# Side-chain replacements in an antibody Fv against a DUF4157 protein

The target is a DUF4157 domain-containing protein from a Planctomycetota bacterium: MSLRLWNQLQTLWCYLWPSPYTLLGLLVYLIPIRGSRSLIVHRGTIGVFGPAVERLLVRAPVLGGAAAMTFGHAILARDKETFIETWNHERVHVDQYQRWGLLFVPMYLGVGLLLKLQRKDPYWDNPFEIEARRLGDGLDC

The starting Fv has the sequence: VH: QVQLKQSGPGLVQPSQSLSITCTVSGFSLSNYNVHWVRQSPGKGLEWLGLIYGEILIRYSPAFISRLSISEDNSKSQVFFKMNSLQADDTAIYFCARGVGHYYSRSLAYWGQGTSVTVSS VL: DIVMTQSQKFMSTTVGDRVSITCKASQNVYRYLAWYQQKPGQSPKLLIYSASRRQTGVPDRFTGSGSGTDFTLTISNMQSEDLADYFCQQSYSTRSATFGGGTKLEIK

In silico complex, binder last:
Amino acid sequence: MSLRLWNQLQTLWCYLWPSPYTLLGLLVYLIPIRGSRSLIVHRGTIGVFGPAVERLLVRAPVLGGAAAMTFGHAILARDKETFIETWNHERVHVDQYQRWGLLFVPMYLGVGLLLKLQRKDPYWDNPFEIEARRLGDGLDC
Amino acid sequence: QVQLKQSGPGLVQPSQSLSITCTVSGFSLSNYNVHWVRQSPGKGLEWLGLIYGEILIRYSPAFISRLSISEDNSKSQVFFKMNSLQADDTAIYFCARGVGHYYSRSLAYWGQGTSVTVSS
Amino acid sequence: DIVMTQSQKFMSTTVGDRVSITCKASQNVYRYLAWYQQKPGQSPKLLIYSASRRQTGVPDRFTGSGSGTDFTLTISNMQSEDLADYFCQQSYSTRSATFGGGTKLEIK
Repeated sequence: MSLRLWNQLQTLWCYLWPSPYTLLGLLVYLIPIRGSRSLIVHRGTIGVFGPAVERLLVRAPVLGGAAAMTFGHAILARDKETFIETWNHERVHVDQYQRWGLLFVPMYLGVGLLLKLQRKDPYWDNPFEIEARRLGDGLDC
Repeated sequence: QVQLKQSGPGLVQPSQSLSITCTVSGFSLSNYNVHWVRQSPGKGLEWLGLIYGEILIRYSPAFISRLSISEDNSKSQVFFKMNSLQADDTAIYFCARGVGHYYSRSLAYWGQGTSVTVSS
Repeated sequence: DIVMTQSQKFMSTTVGDRVSITCKASQNVYRYLAWYQQKPGQSPKLLIYSASRRQTGVPDRFTGSGSGTDFTLTISNMQSEDLADYFCQQSYSTRSATFGGGTKLEIK
């Protein structure tokens, strides 16, 4: 098997096995709520904007007041400005979806619950969020 | 740690320009937006604008005609310039950074402030 | 623009009291609200973001509540170092931010 074909198959797999989450994120785009909605494609990710996305982001208890949320390869953001501002961070979550596939969300939530039982912050202390800050935000001490 | 340090002149003549430099440390300007806020006795706290890397700049509508924000990421510096100052522009000017990516407009880290007086 | 209103400009209190500072938005800002403390000669200090989340290093006696248009910052067991100005700020708009006029806590 040629190196080129192998790389193409690996790339295809990276997109396919988290694709149920990507589809879930894209289905939010289809929710019929008044207002303008849009999609953009950026560096292997799909930005999803619109009134349905805004309502999801502002009402989600864990992410209430959050700027963006990643579903597979779909990055749900309130608008284009927020997508740009958060893209480096959310791209790390896309990479985590590509690495862990269907297991990512259960693992993320399970670690979050374990951290909460340890009286730690399920978001700030979550290893997946620590990785996103380290790799996406460029923050090192 | 995250720090924002400000420099610039404190006394400005009417109709002149104000220039303030905000030097940041503990984070990269490519990853975080920097906001500008001023505080005056008459108007309280007013948001002036933001910059995020070299790709996103937003100004408050009230100041868009005379405000310019730029940055030099290699020097970790953000530059604030406001033209045509008048007496009611007398205020303390701050640069600030948000909590993080999800809460980028909740301002957790502030510069020390630059007191600016506009007098004839 | 979204106008943030703090109707009480001054509040008198004593050490040990429970104090509630209110903030009203001119339109729904959901949970996109921050609270700041500012002492004379200092920069504002973020206390609460996302309506109810405490910033790192903020004592437990500070709690935020509310959503939509009506928000409250509550200080339980008031301490002398809590005498300051308190500002709310909507973080909902992606093109601007607006602050409340402030509430000054004073000793009786």

Numbering runs sequentially along each chain, and residues without a VH or VL label belong to the target. All structures and binding effects are computed predictions, not experimental measurements.

The site is largely acidic. Helices present E54, E81, E85 and D137 alongside V58, I84 and H89, while loops contribute the backbone of G64 to A67 and the charged R78, D79 and D121. Each variant is made from, and compared with, the reference: the best design so far, initially the starting Fv.

## 1. VH I55R/VL Y30F

This pair underperforms in silico and is dropped. In the reference, VH I55 rests against I84 and VL Y30 against V58, both nonpolar contacts. The variant cannot be placed reliably on the target, so contacts do not explain the result.

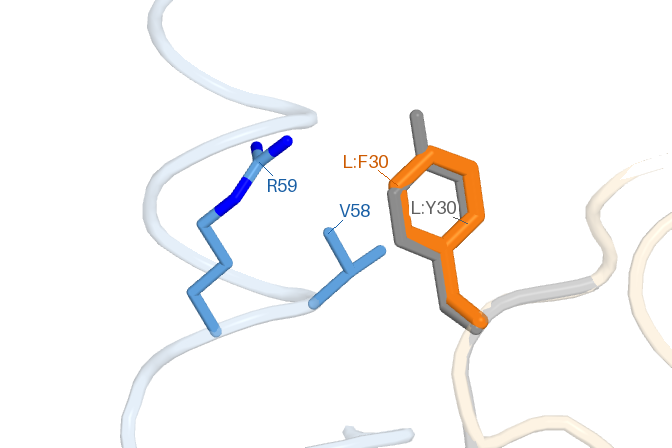
VL Y30F near target V58 and R59, overlaid on the reference pose, with the old side chain gray, the new one orange and target residues blue. The close-ups each come from a single predicted structure, whose polar contacts are dashed; the text counts only contacts that most of the models share.

## 2. VH S104R/VL Y92K

These replacements are predicted to be damaging, and the reference stands. VH S104 originally hydrogen-bonds to E85, while VL Y92 hydrogen-bonds to E54 and lies against R78. No dependable pose emerges for the variant, but adding positive charge near acidic residues is apparently not enough.

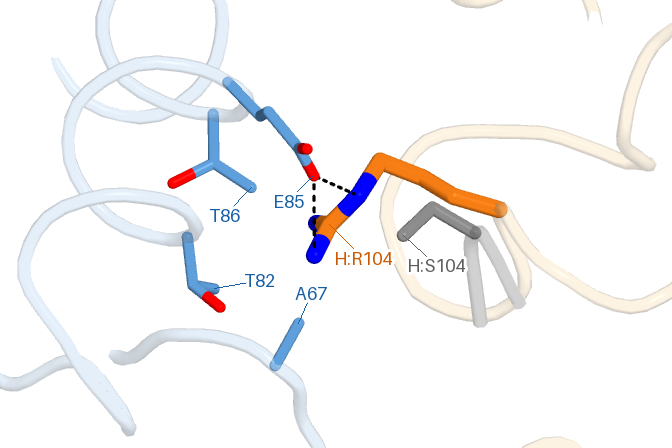
VH S104R with target A67, T82, E85 and T86.

## 3. VH Y32N/VL Y32K

Replacing both tyrosines underperforms in silico, so both stay. VH Y32 hydrogen-bonds to D137, and VL Y32 fits against V58, G65 and R78 while bonding to the A66 backbone. Lysine would struggle to mimic that broad ring, although the variant's pose is too uncertain to confirm this.

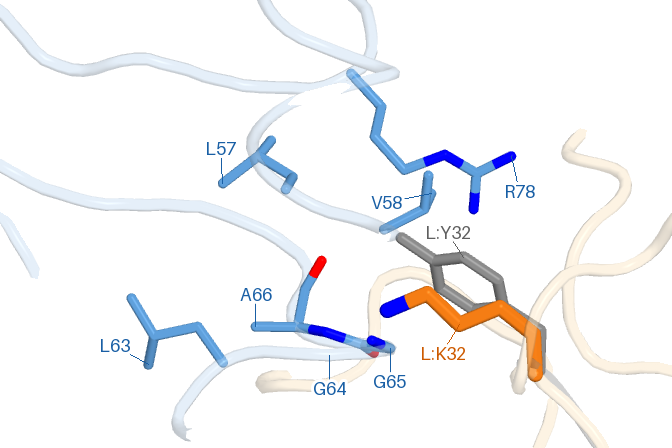
VL Y32K overlaid on the reference pose, near target V58, G65, A66 and R78.

## 4. VH G100P/S104T

This CDR-H3 pair is predicted to be advantageous and becomes the reference. VH T104 keeps the serine's hydrogen bond to E85 and adds packing against it. VH P100 grazes E85 and D137, where glycine makes no lasting contact. Elsewhere, VL R31 reaches G64, while the hydrogen bonds from VH Y52 to the E85 backbone and VH H101 to H89 disappear. A stiffer loop, threonine's extra methyl group, or both may account for the gain.

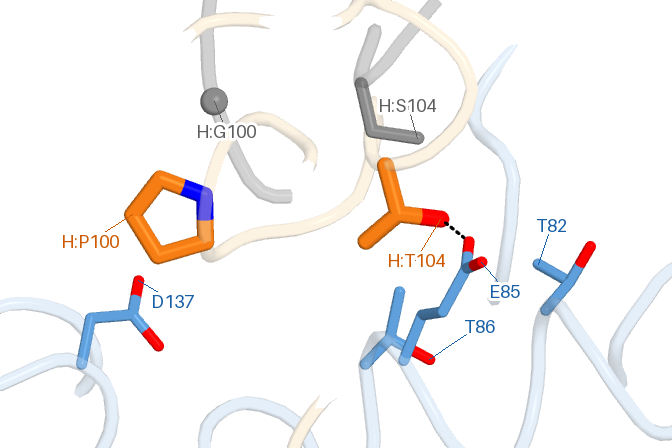
VH G100P/S104T with target T82, E85, T86 and D137.

## 5. VH L56V/R58I

The variant outperforms the reference in silico and is carried forward. VH L56 contacts only E81, whereas valine also meets I84. VH I58 gives up the arginine's salt bridge and only brushes E81, but VL R95 now pairs with that glutamate, and VL T94 settles against R78. Compact branched side chains may suit this helix face when another residue serves the charge of E81.

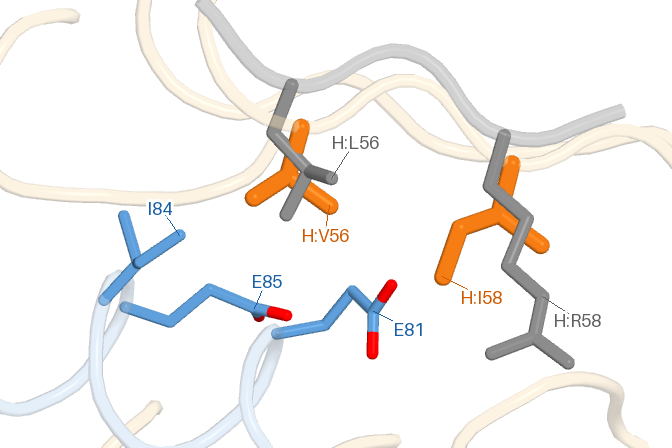
VH L56V/R58I near target E81, I84 and E85, with the earlier binder overlaid on the new pose.

## 6. VH Y32S/I55E

These replacements are predicted to be advantageous, and both enter the reference. VH S32 loses the tyrosine's contacts with D137 and L139, while VH E55 lies against I84 as isoleucine does. VH Y52 recovers its bond to the E85 backbone, and VH N31 loses its bond to N88. These exchanges do not clearly explain the gain, but they suggest that the VH Y32 ring is dispensable.

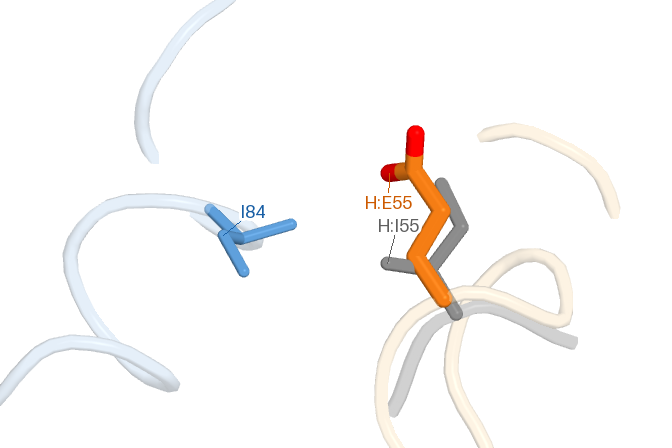
VH I55E beside target I84.

## 7. VL R31G/T94S

This combination underperforms markedly in silico and is discarded. VL G31 trades packing against G64 for a backbone hydrogen bond to it. VL S94 still bonds to D79 but lacks the threonine's packing against R78 and D79. VL Y32 also leaves V58 and VL S50 loses its bond to the L63 backbone, although VH Y52 gains one to N88. The new hydrogen bonds seem unable to offset a looser VL fit.

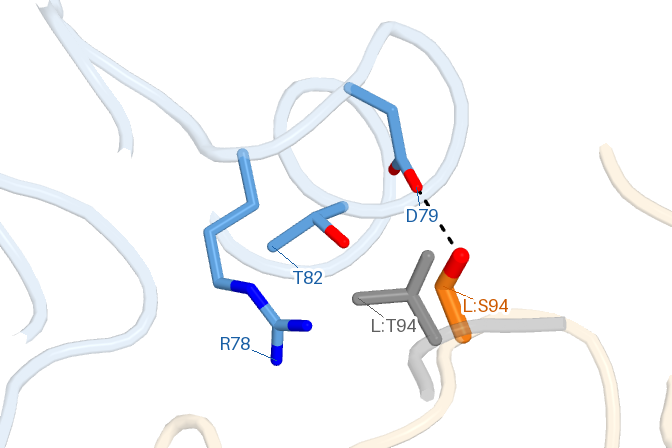
VL T94S with target R78, D79 and T82.

## 8. VH Y52F/VL Y30R

The pair is predicted to be strongly damaging, leaving the reference unchanged. VH F52 still covers I84 and E85 but has no hydroxyl for the E85 backbone. VL R30 engages G64 instead of V58, and in the shifted pose VL Y32 also loses V58. Either the missing hydroxyl or the uncovered valine could be responsible.

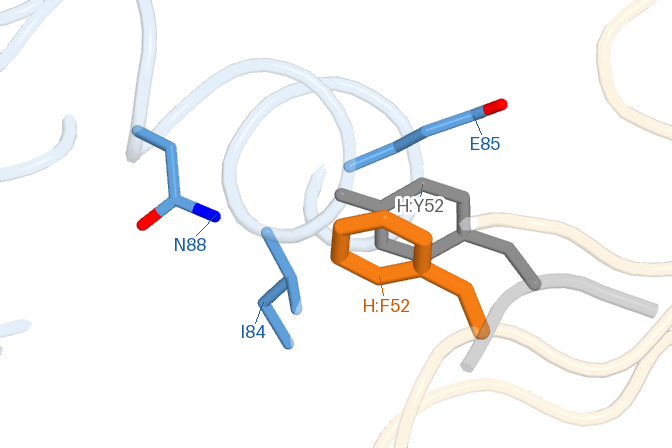
VH Y52F with target I84, E85 and N88.

## 9. VH H101Q/R105N

This variant underperforms by a wide margin in silico and is set aside. VH H101 sits against W124, R133 and D137 and hydrogen-bonds to the aspartate, whereas glutamine touches only H89. The short, neutral VH N105 cannot replace the arginine's salt bridge to E85. CDR-H3 thus loses polar contacts with both acids, a plausible cause of the decline.

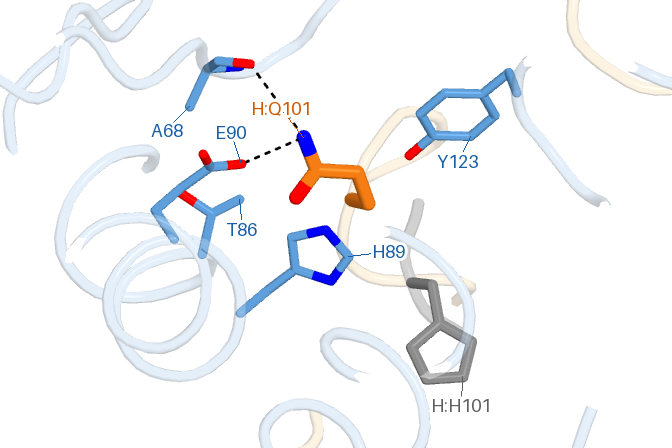
VH H101Q near target H89, E90 and Y123, with the earlier binder overlaid on the new pose.

## 10. VH Y52I/VL Y92F

These replacements are predicted to be damaging and are not kept. VH I52 still touches E85 but loses I84 and the backbone hydrogen bond. VL F92 retains its R78 contacts but cannot bond to E54. The pose moves, bringing VH T104 onto E85 and taking VH E55 off I84. One or both tyrosine hydroxyls probably matter.

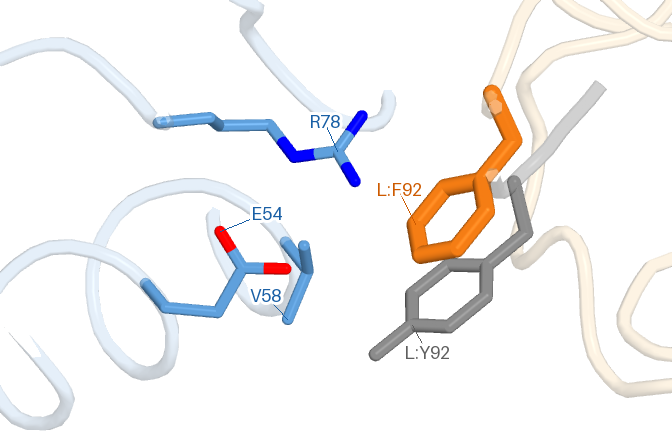
VL Y92F with target E54, V58 and R78.

## 11. VH H101S/R105H

The variant underperforms in silico, so the reference remains. VH S101 hydrogen-bonds to H89 in place of the histidine's contacts with W124, R133 and D137. VH H105, shorter than arginine and mostly uncharged, loses E85. The bond to H89 may explain why the penalty is smaller than for VH H101Q/R105N.

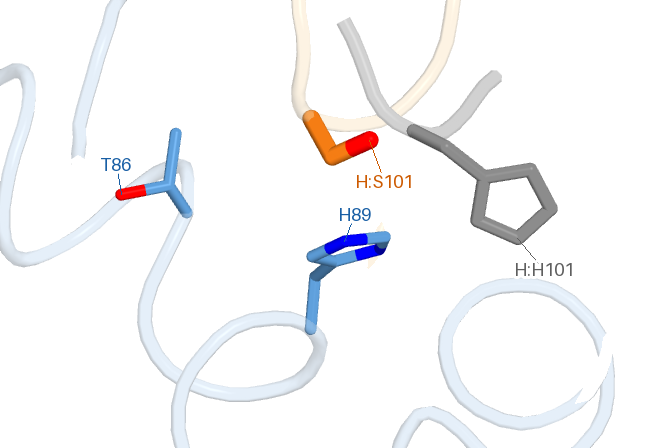
VH H101S near target T86 and H89, with the earlier binder overlaid on the new pose.

## 12. VH F27L/R105S

This pair is predicted to be severely damaging and is rejected. VH L27 meets G138, where phenylalanine only skims L139, and VH S105 forfeits the salt bridge to E85. As the pose shifts, VH N33 also loses its hydrogen bond to E85. New bonds to N88 and A67 do not compensate, again suggesting that E85 is an anchor.

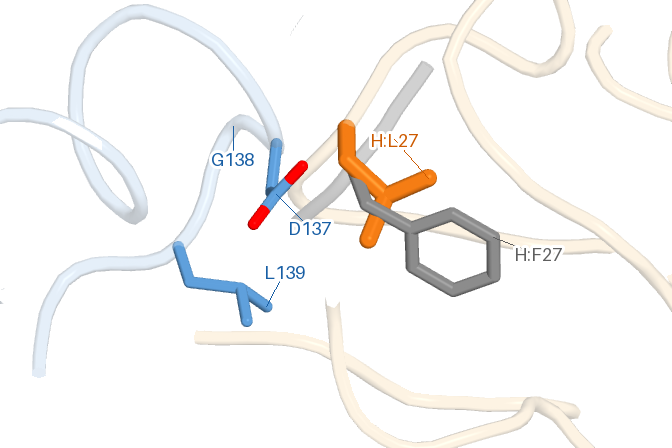
VH F27L near target D137, G138 and L139, with the earlier binder overlaid on the new pose.

## 13. VL Y49H/R95M

These replacements underperform in silico and are dropped. The framework residue VL Y49 has only a marginal contact with W124, which histidine loses. VL M95 is long but uncharged, so the salt bridge to E81 disappears, and the pose changes. That bridge seems the likelier cause, since VH I58 offers E81 no charge either.

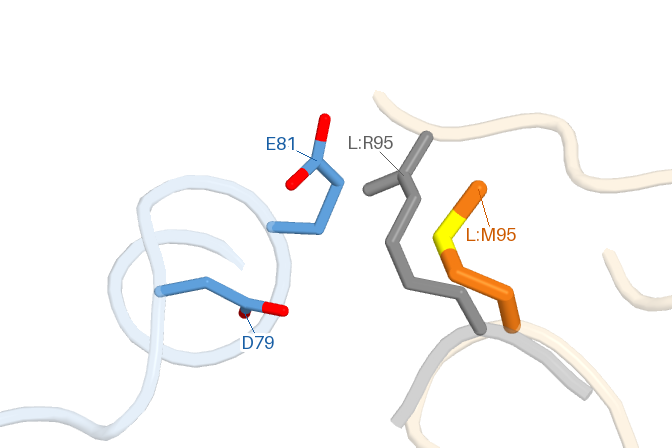
VL R95M with target D79 and E81.

## 14. VH E55F/H101N

The combination is predicted to be damaging, and the reference is retained. Despite being more hydrophobic than glutamate, VH F55 makes less contact with I84. In an altered pose, VH N101 engages H89 and Y123 rather than W124, R133 and D137. VH R105 is unchanged here, which suggests, without isolating it, a contribution from VH H101 itself.

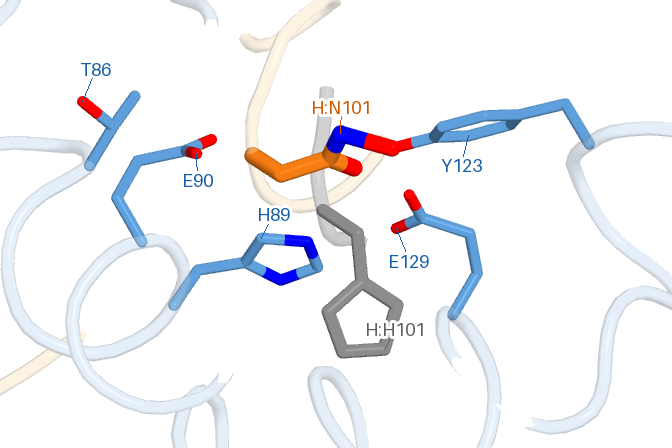
VH H101N near target H89, E90 and Y123, with the earlier binder overlaid on the new pose.

## The best design and what the target favors

The best design is variant 6, which carries VH Y32S/I55E/L56V/R58I/G100P/S104T and an unchanged VL: VH: QVQLKQSGPGLVQPSQSLSITCTVSGFSLSNSNVHWVRQSPGKGLEWLGLIYGEEVIIYSPAFISRLSISEDNSKSQVFFKMNSLQADDTAIYFCARGVPHYYTRSLAYWGQGTSVTVSS VL: DIVMTQSQKFMSTTVGDRVSITCKASQNVYRYLAWYQQKPGQSPKLLIYSASRRQTGVPDRFTGSGSGTDFTLTISNMQSEDLADYFCQQSYSTRSATFGGGTKLEIK

It far outperforms the starting Fv in silico, and its interface is predicted with moderate confidence.

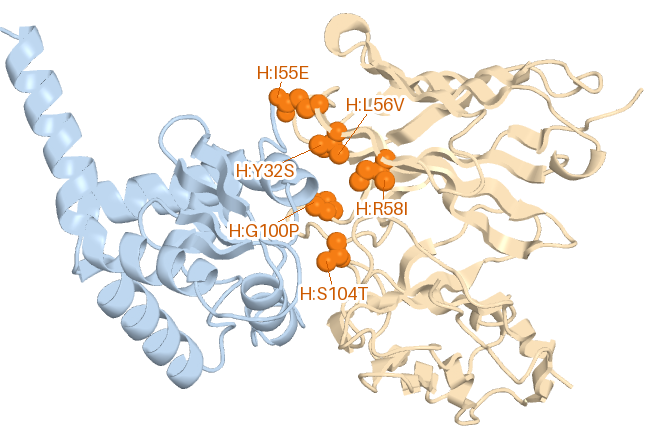
The whole final complex, with the target pale blue, the binder pale orange and side chains that differ from the start as orange spheres.

The predictions favor well-placed partners for the target's acids: arginine at VH 105 for E85, arginine at VL 95 for E81, and histidine at VH 101 for D137, which VH Y103 also engages. They favor tyrosines at VH 52 and VL 92, which combine packing with hydrogen bonding, and at VL 30 and VL 32, which cover V58. Compact side chains suit the surrounding positions: valine and isoleucine at VH 56 and VH 58, proline at VH 100, and threonine at VH 104 and VL 94. Serine at VH 32 with glutamate at VH 55 is also favored.

The predictions disfavor removing the arginines at VH 105 and VL 95, redirecting VH 101 toward H89, stripping hydroxyls or packing from the favored tyrosines, and adding basic residues merely because the site is acidic. Because every replacement is tested with a partner, these preferences are inferences, best supported where the same lost contact accompanies repeated declines, as at E85 and V58.